The target is a CsbD family protein from Betaproteobacteria, and the binder is an antibody Fv that sits on a largely helical patch of it.

Target sequence: MNWDIVEGNWEQFKGKVKGQWRSLTEEHLVVIAGKRVELAGIIQETYGTTREEAEAQIRRFEDRNKDYRP

Starting Fv: VH: QVQLKESGPGLVAPSQSLSITCTVSGFSLTIYNVNWVRQPPEKGLEWLGMIWSDGSTSYNSALKSRLSITKDNSKSQVFLKMNSLQTDDTARYYCAMATYYNTIYYWGQGTLVTVSA VL: NIMMTQSPSSLAVSAGEKVTMSCKSSQSVRRSGSVLNFLAWYQQKPGQSPKLLIYWGFVRHSGVPDRFTGSGSGTDFTLTINSVQTEDLAVYYCHQSYSGSTFGGGTKLEIK

Co-folded model of the target and the binder:
Amino acid sequence: MNWDIVEGNWEQFKGKVKGQWRSLTEEHLVVIAGKRVELAGIIQETYGTTREEAEAQIRRFEDRNKDYRP
Amino acid sequence: QVQLKESGPGLVAPSQSLSITCTVSGFSLTIYNVNWVRQPPEKGLEWLGMIWSDGSTSYNSALKSRLSITKDNSKSQVFLKMNSLQTDDTARYYCAMATYYNTIYYWGQGTLVTVSA
Amino acid sequence: NIMMTQSPSSLAVSAGEKVTMSCKSSQSVRRSGSVLNFLAWYQQKPGQSPKLLIYWGFVRHSGVPDRFTGSGSGTDFTLTINSVQTEDLAVYYCHQSYSGSTFGGGTKLEIK
Repeated sequence: MNWDIVEGNWEQFKGKVKGQWRSLTEEHLVVIAGKRVELAGIIQETYGTTREEAEAQIRRFEDRNKDYRP
Repeated sequence: QVQLKESGPGLVAPSQSLSITCTVSGFSLTIYNVNWVRQPPEKGLEWLGMIWSDGSTSYNSALKSRLSITKDNSKSQVFLKMNSLQTDDTARYYCAMATYYNTIYYWGQGTLVTVSA
Repeated sequence: NIMMTQSPSSLAVSAGEKVTMSCKSSQSVRRSGSVLNFLAWYQQKPGQSPKLLIYWGFVRHSGVPDRFTGSGSGTDFTLTINSVQTEDLAVYYCHQSYSGSTFGGGTKLEIK
């Protein structure tokens, strides 16, 4: 999965992120803006997890979306 | 319920050291950060420093030589030590929970420390 | 060190009026390559601990009334109270957490 492509197509892609992490608000999605590092931090903040667990969740999400094309 | 409770000495003589214990509940010190902030009577908020979830620390550069922040994750306690107190160190001292981005979400009630001979 | 300057230092308004207060930082508090601003607003009512109102420049904390709005980016931030209520009597502090942590000097809001 290519995060540069996700960032460039964020308005189309953000629904997949919200579907995976249902506690995220529209305001959180604005801040994430298709950037992996922000997603990791916001998962930690919103779900109260370690960085390691947030990264693991993102890696599983990346694998499920490895074929994403805009 | 997130709670933070400061316990300090109340009255301290000049040139002595201050020790305050912050006891927390409702969150893990291994995930969230804790900040120390003070407020002199009738004055604004002054950040003193913080301890990150990983145990690293950051201090207000003007006060760094007098400050030490430590914690015990298993006891849910954060400790502030401040050396060489003077009368202008009289303030209400707060501990406060912060998130990953260091936004402060919850504050303790604060404890008043008076520095007087 | 990032300095935080709030203005005005105090103001008095009648209930129902709109209030705007300013917070300016000496350096950008926006993360490079991001829309994230490390800027928060706190309300401190007389005799109480501060309470979070707004974070990341614009996001309302849970339970904060809609009349409170945060805006701005980089170095210039604004807190707006669209229709002031009597319970809004407080000192309002801005806070940066981009590099270390710094509070502004506060804006005291009084209700006539």

The site mixes the target's acidic E27, E38 and E45 with hydrophobic V30, V31 and I42, and with G41 and G48, which lack side chains. Numbering is sequential along each chain, with no antibody scheme applied. All structures and outcomes here come from calculation, and none from an experiment.

Round 1. What happens when VH takes I31->F and Y32->F in CDR-H1, plus Y100->T and Y105->I in CDR-H3?

Result: The variant is predicted to bind worse, so the starting design remains the baseline. There, VH Y100 lies against target G41 and Q44 and hydrogen-bonds to R51, while VH Y105 bonds to target E45. Losing these tyrosines may be costly, but the variant has no reliable pose and no mutation can be singled out.

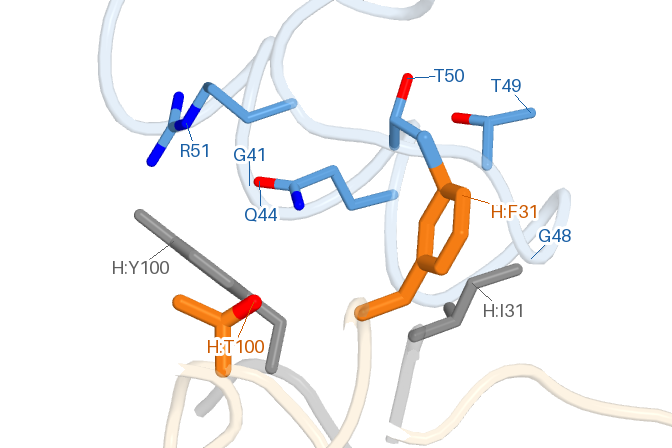
VH Y100->T and I31->F near target G41, Q44, G48 and R51, with old side chains gray, new ones orange and target residues blue. Each close-up shows one of several predicted models, with close polar atoms joined by dashes; the discussion ignores those that don't recur across predictions.

Round 2. How does VL R31->M, in CDR-L1, fare?

Result: It is predicted to weaken binding greatly and is dropped. The arginine forms a salt bridge with target E38, which neutral methionine cannot do. That probably explains the loss, although the mutant cannot be placed with confidence.

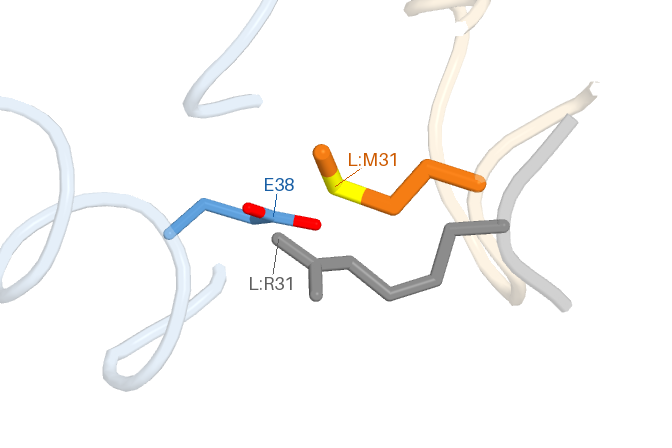
VL R31->M beside target E38, overlaid on the baseline pose.

Round 3. What about VH Y101->F together with VL F58->L in CDR-L2?

Result: The calculation disfavors the pair. In the baseline, VH Y101 hydrogen-bonds to target E38, and VL F58 covers target E27, V30 and V31. One mutation removes a hydroxyl and the other a ring, and with the new pose uncertain, either could be responsible.

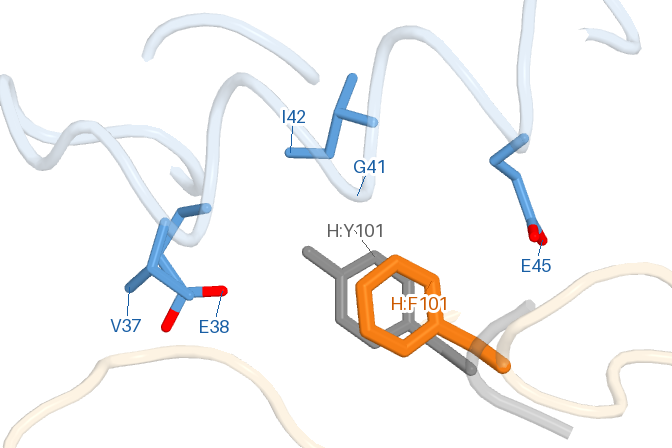
VH Y101->F among target E38, G41, I42 and E45.

Round 4. And VH Y101->N alone?

Result: Predicted binding is weaker, and the baseline stands. Asparagine can form hydrogen bonds but lacks the ring that rests on target G41 and I42. No dependable pose emerges, so lost packing is only an inference.

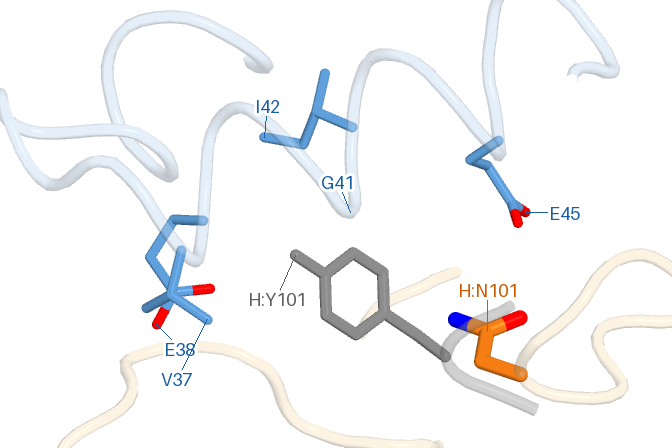
VH Y101->N near target E38, G41 and I42.

Round 5. What follows from combining VH Y105->R with VL V35->L in CDR-L1?

Result: This design is predicted to bind better and becomes the baseline. VH R105 hydrogen-bonds to the backbone of target E45, the residue the tyrosine also engaged, and the longer VL L35 shifts from target V31 to V30. Nearby, VH T103 gains a bond to target E45, while VH Y101 loses its hold on target E38 and I42. The two mutations' contributions cannot be separated.

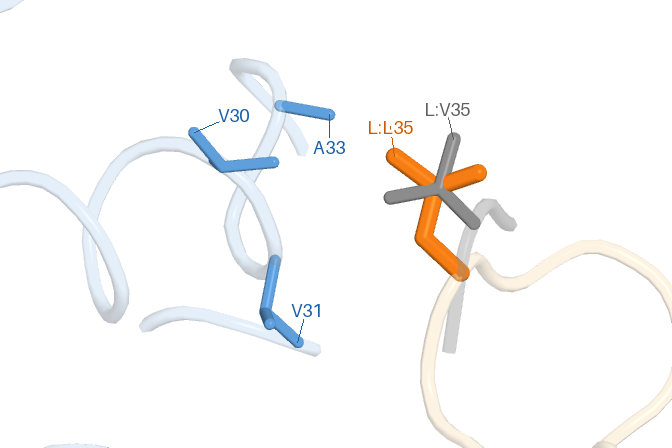
VL V35->L beside target V30, V31 and A33.

Round 6. On this baseline, what does VH Y101->F do by itself?

Result: Predicted binding is about the same, and tyrosine stays. Both rings touch target G41 and E45. Phenylalanine adds target I42, while VH T103 loses its bond to target E45. The hydroxyl seems dispensable here, which casts suspicion on VL F58->L in round 3, though the baseline has since changed.

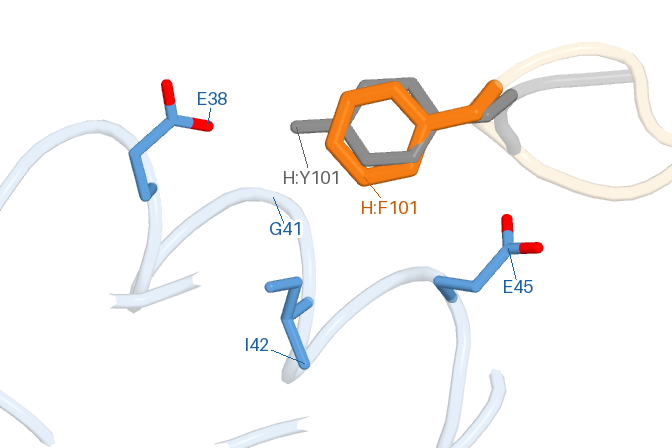
VH Y101->F with target E38, G41, I42 and E45.

Round 7. How do VH Y32->N and VL F58->R fare together?

Result: They are strongly disfavored by the calculation, which finds no trustworthy pose. VH Y32 had rested on target G48, and VL F58 on target E27, V30 and V31. Arginine might complement the glutamate but probably suits the valines poorly, although either lost ring could matter.

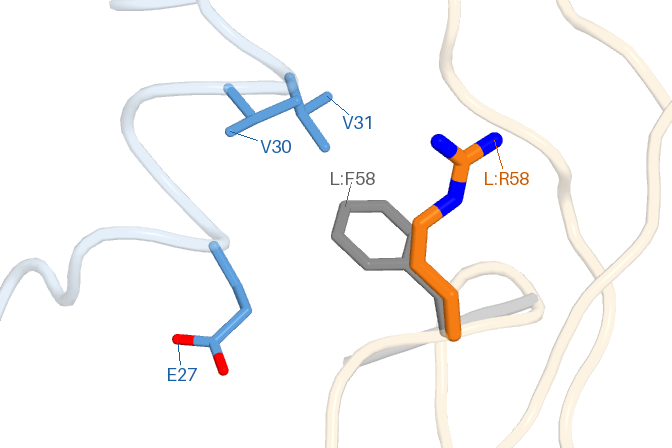
VL F58->R overlaid on the baseline pose, near target E27, V30 and V31.

Round 8. What if VH Y101->K brings a positive charge into CDR-H3?

Result: The mutant is predicted to bind more weakly. Lysine gives up the tyrosine's contacts with target G41 and E45 and finds no lasting partner. VH Y100, T103 and R105 also lose hydrogen bonds to target E45. Gains elsewhere, including a salt bridge from VH R105 to that glutamate, apparently fail to compensate.

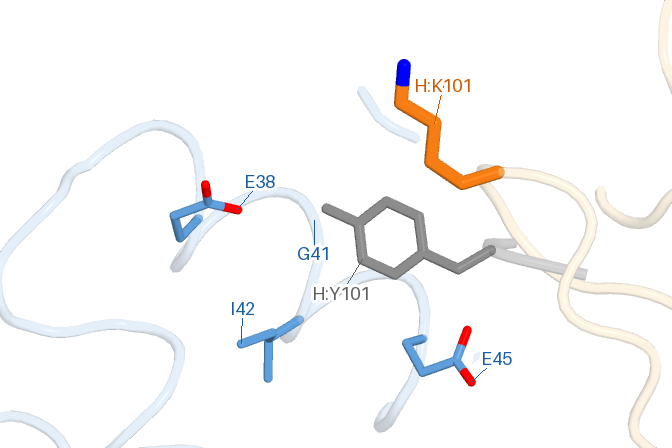
VH Y101->K amid target E38, G41, I42 and E45.

Round 9. What is the effect of VL W56->M in CDR-L2?

Result: It is predicted to bind far more tightly and is carried forward. Tryptophan touched target H28, V31, I42 and E45. Methionine keeps only I42 and E45, while VL V59 now reaches target H28. The contacts alone do not explain so large a gain; perhaps a slimmer, flexible side chain lets the loop settle closer.

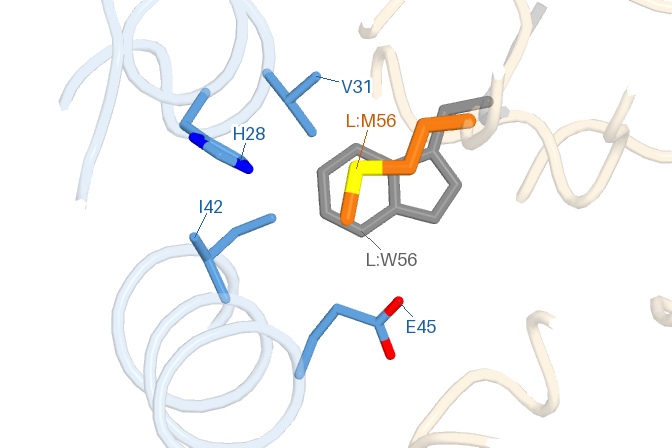
VL W56->M facing target H28, V31, I42 and E45.

Round 10. What comes of VH Y32->G with VL R31->H, L36->H and F58->Y?

Result: Binding is predicted to be much worse, and the set is discarded. Histidine is mostly neutral and fairly polar, so it plausibly replaces neither the salt bridge from VL R31 to target E38 nor the hydrophobic contact of VL L36 with target V31. Without a credible pose, and with the other mutations present, the cause stays open.

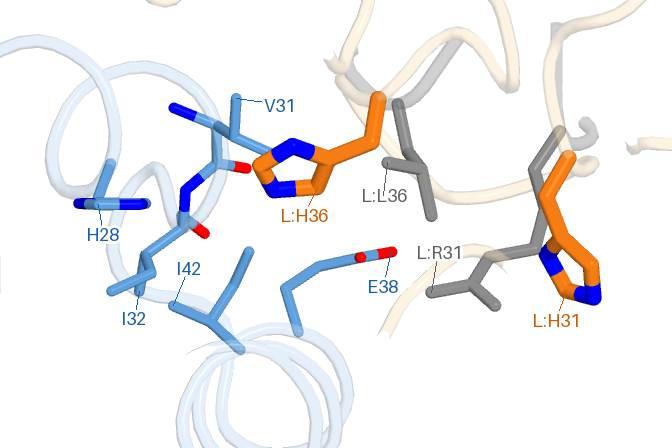
VL R31->H and L36->H superimposed on the baseline pose, with target H28, V31, E38 and I42.

Round 11. Where does VL R60->P, in CDR-L2, lead?

Result: The calculation favors it, and proline joins the baseline. A salt bridge with target E27 gives way to simple packing against that residue, and VH Y101 gains a hydrogen bond to the backbone of target I42. Charge pairs exposed to water often contribute little, which may be the case here.

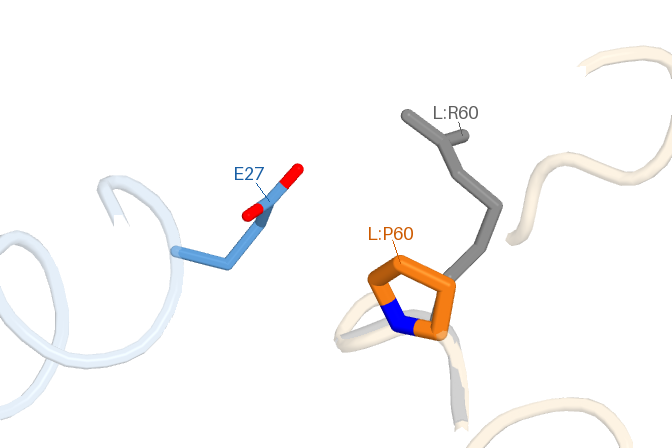
VL R60->P next to target E27.

Round 12. What does a larger ring do, with VH Y101->W?

Result: Tryptophan is predicted to weaken binding. It retains contact with target G41 and E45 and leans on I42, but loses the bond to that residue's backbone. Since phenylalanine was tolerated without a hydroxyl, bulk may be the problem, with a six-membered ring fitting best.

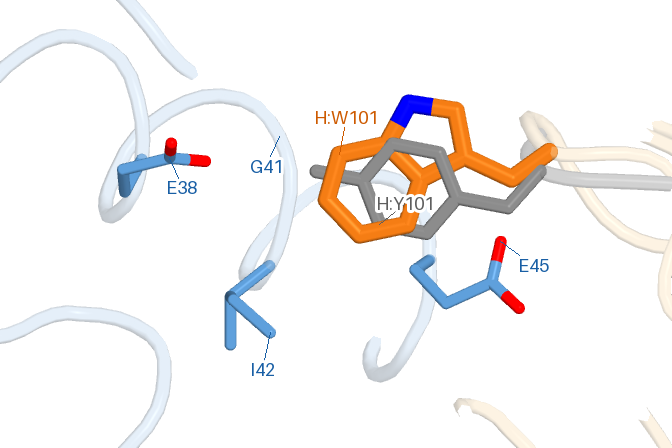
VH Y101->W against target E38, G41, I42 and E45.

Round 13. How about VH T99->H in CDR-H3, along with VL R31->Y, L35->E and F58->Y?

Result: The combination is predicted to bind far worse. It removes the threonine that hydrogen-bonds to target E45 and the arginine paired with target E38, and adds polarity where VL meets target V30 and V31. Any of these could hurt, and the modelled complex is too uncertain to say which.

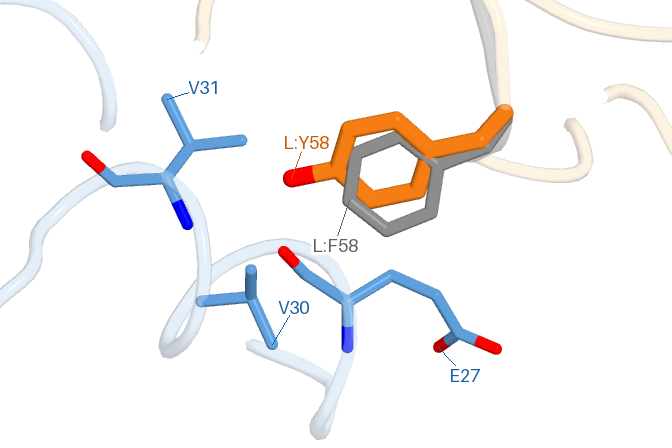
VL F58->Y laid over the baseline pose beside target E27, V30 and V31.

Round 14. What do VH Y100->H and VL F58->S do as a pair?

Result: Predicted binding weakens sharply, and the baseline is unchanged. Histidine may fall short of target R51, which the tyrosine bonded, and serine is probably too small to cover target V30 and V31. No convincing pose is available to check either idea.

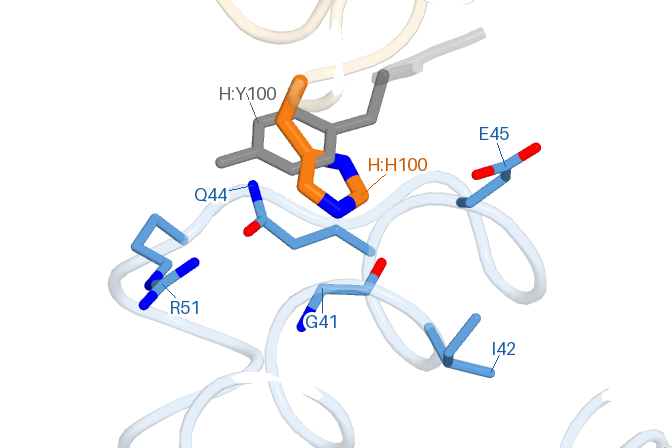
VH Y100->H near target G41, Q44, E45 and R51.

Round 15. What happens with VH Y101->F plus VL M56->L, V59->I and P60->H?

Result: Together they are predicted to strengthen binding, and all are kept. VL H60 preserves proline's packing against target E27 and adds side-chain and backbone hydrogen bonds to it. VL I59 stays on target E27 and H28, whereas VL L56 leaves target E45 and only grazes I42. VH F101 trades a hydrogen bond with target I42 for packing, and VL L35 moves to target V31. The new bonds are a tempting explanation, but no variant isolates them.

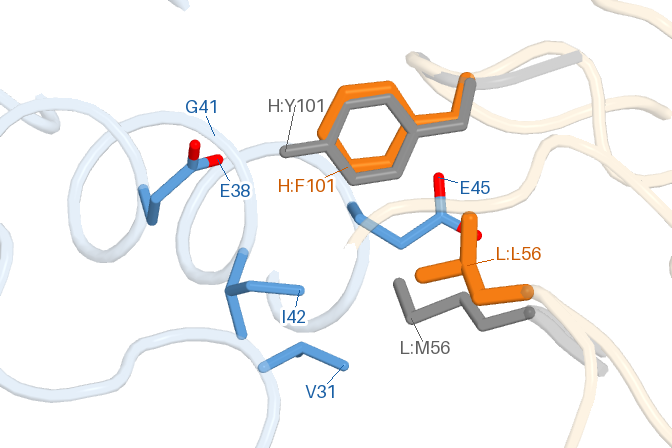
VH Y101->F and VL M56->L with target V31, G41, I42 and E45.

Round 16. How does VH R105->Q compare with the baseline?

Result: It is disfavored by the calculation, so arginine stays. Arginine hydrogen-bonds to the backbone of target E45, while the shorter, neutral glutamine makes no consistent contact. The original tyrosine also reached that residue, suggesting that length matters here.

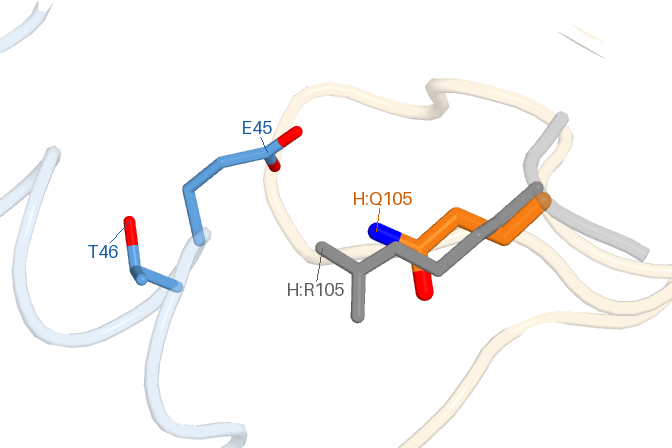
VH R105->Q beside target E45 and T46.

The best design is that of round 15, which has a confidently modelled interface and is predicted to bind far better than the start. It carries VH Y101->F and Y105->R, and VL V35->L, W56->L, V59->I and R60->H.

Final Fv: VH: QVQLKESGPGLVAPSQSLSITCTVSGFSLTIYNVNWVRQPPEKGLEWLGMIWSDGSTSYNSALKSRLSITKDNSKSQVFLKMNSLQTDDTARYYCAMATYFNTIRYWGQGTLVTVSA VL: NIMMTQSPSSLAVSAGEKVTMSCKSSQSVRRSGSLLNFLAWYQQKPGQSPKLLIYLGFIHHSGVPDRFTGSGSGTDFTLTINSVQTEDLAVYYCHQSYSGSTFGGGTKLEIK

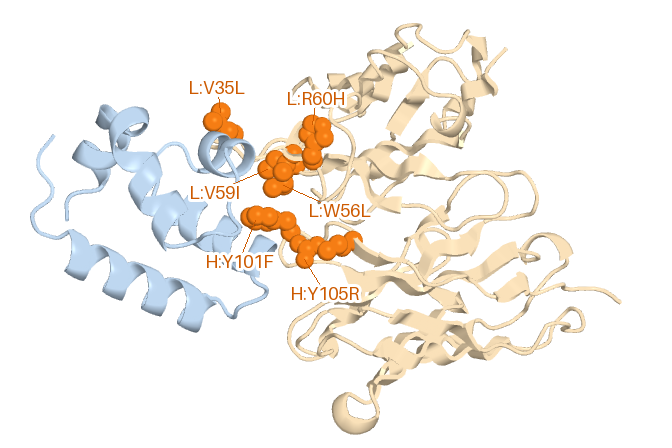
The whole final complex, with the target pale blue, the binder pale orange and side chains that differ from the start as orange spheres.

So what does this target want from a binder? The predictions favor six-membered aromatic rings at VH 100 and 101, lying over target G41, and hydrogen-bond donors around target E45, supplied by VH T99, T103 and the long R105. They favor a positive charge at VL 31, opposite target E38. The best design also covers target V30 and V31 with hydrophobic VL L35, L36 and F58, and meets target E27 with VL I59 and H60, where a salt bridge appears unnecessary. At VL 56, a medium-sized hydrophobic side chain is preferred to tryptophan.

The predictions argue against removing VL R31, shortening VH R105 to glutamine, or placing asparagine, lysine or tryptophan at VH 101. Every variant that replaces VH Y32, VH Y100 or VL F58 is also disfavored, though none of these is changed alone, so the case for keeping them is less direct.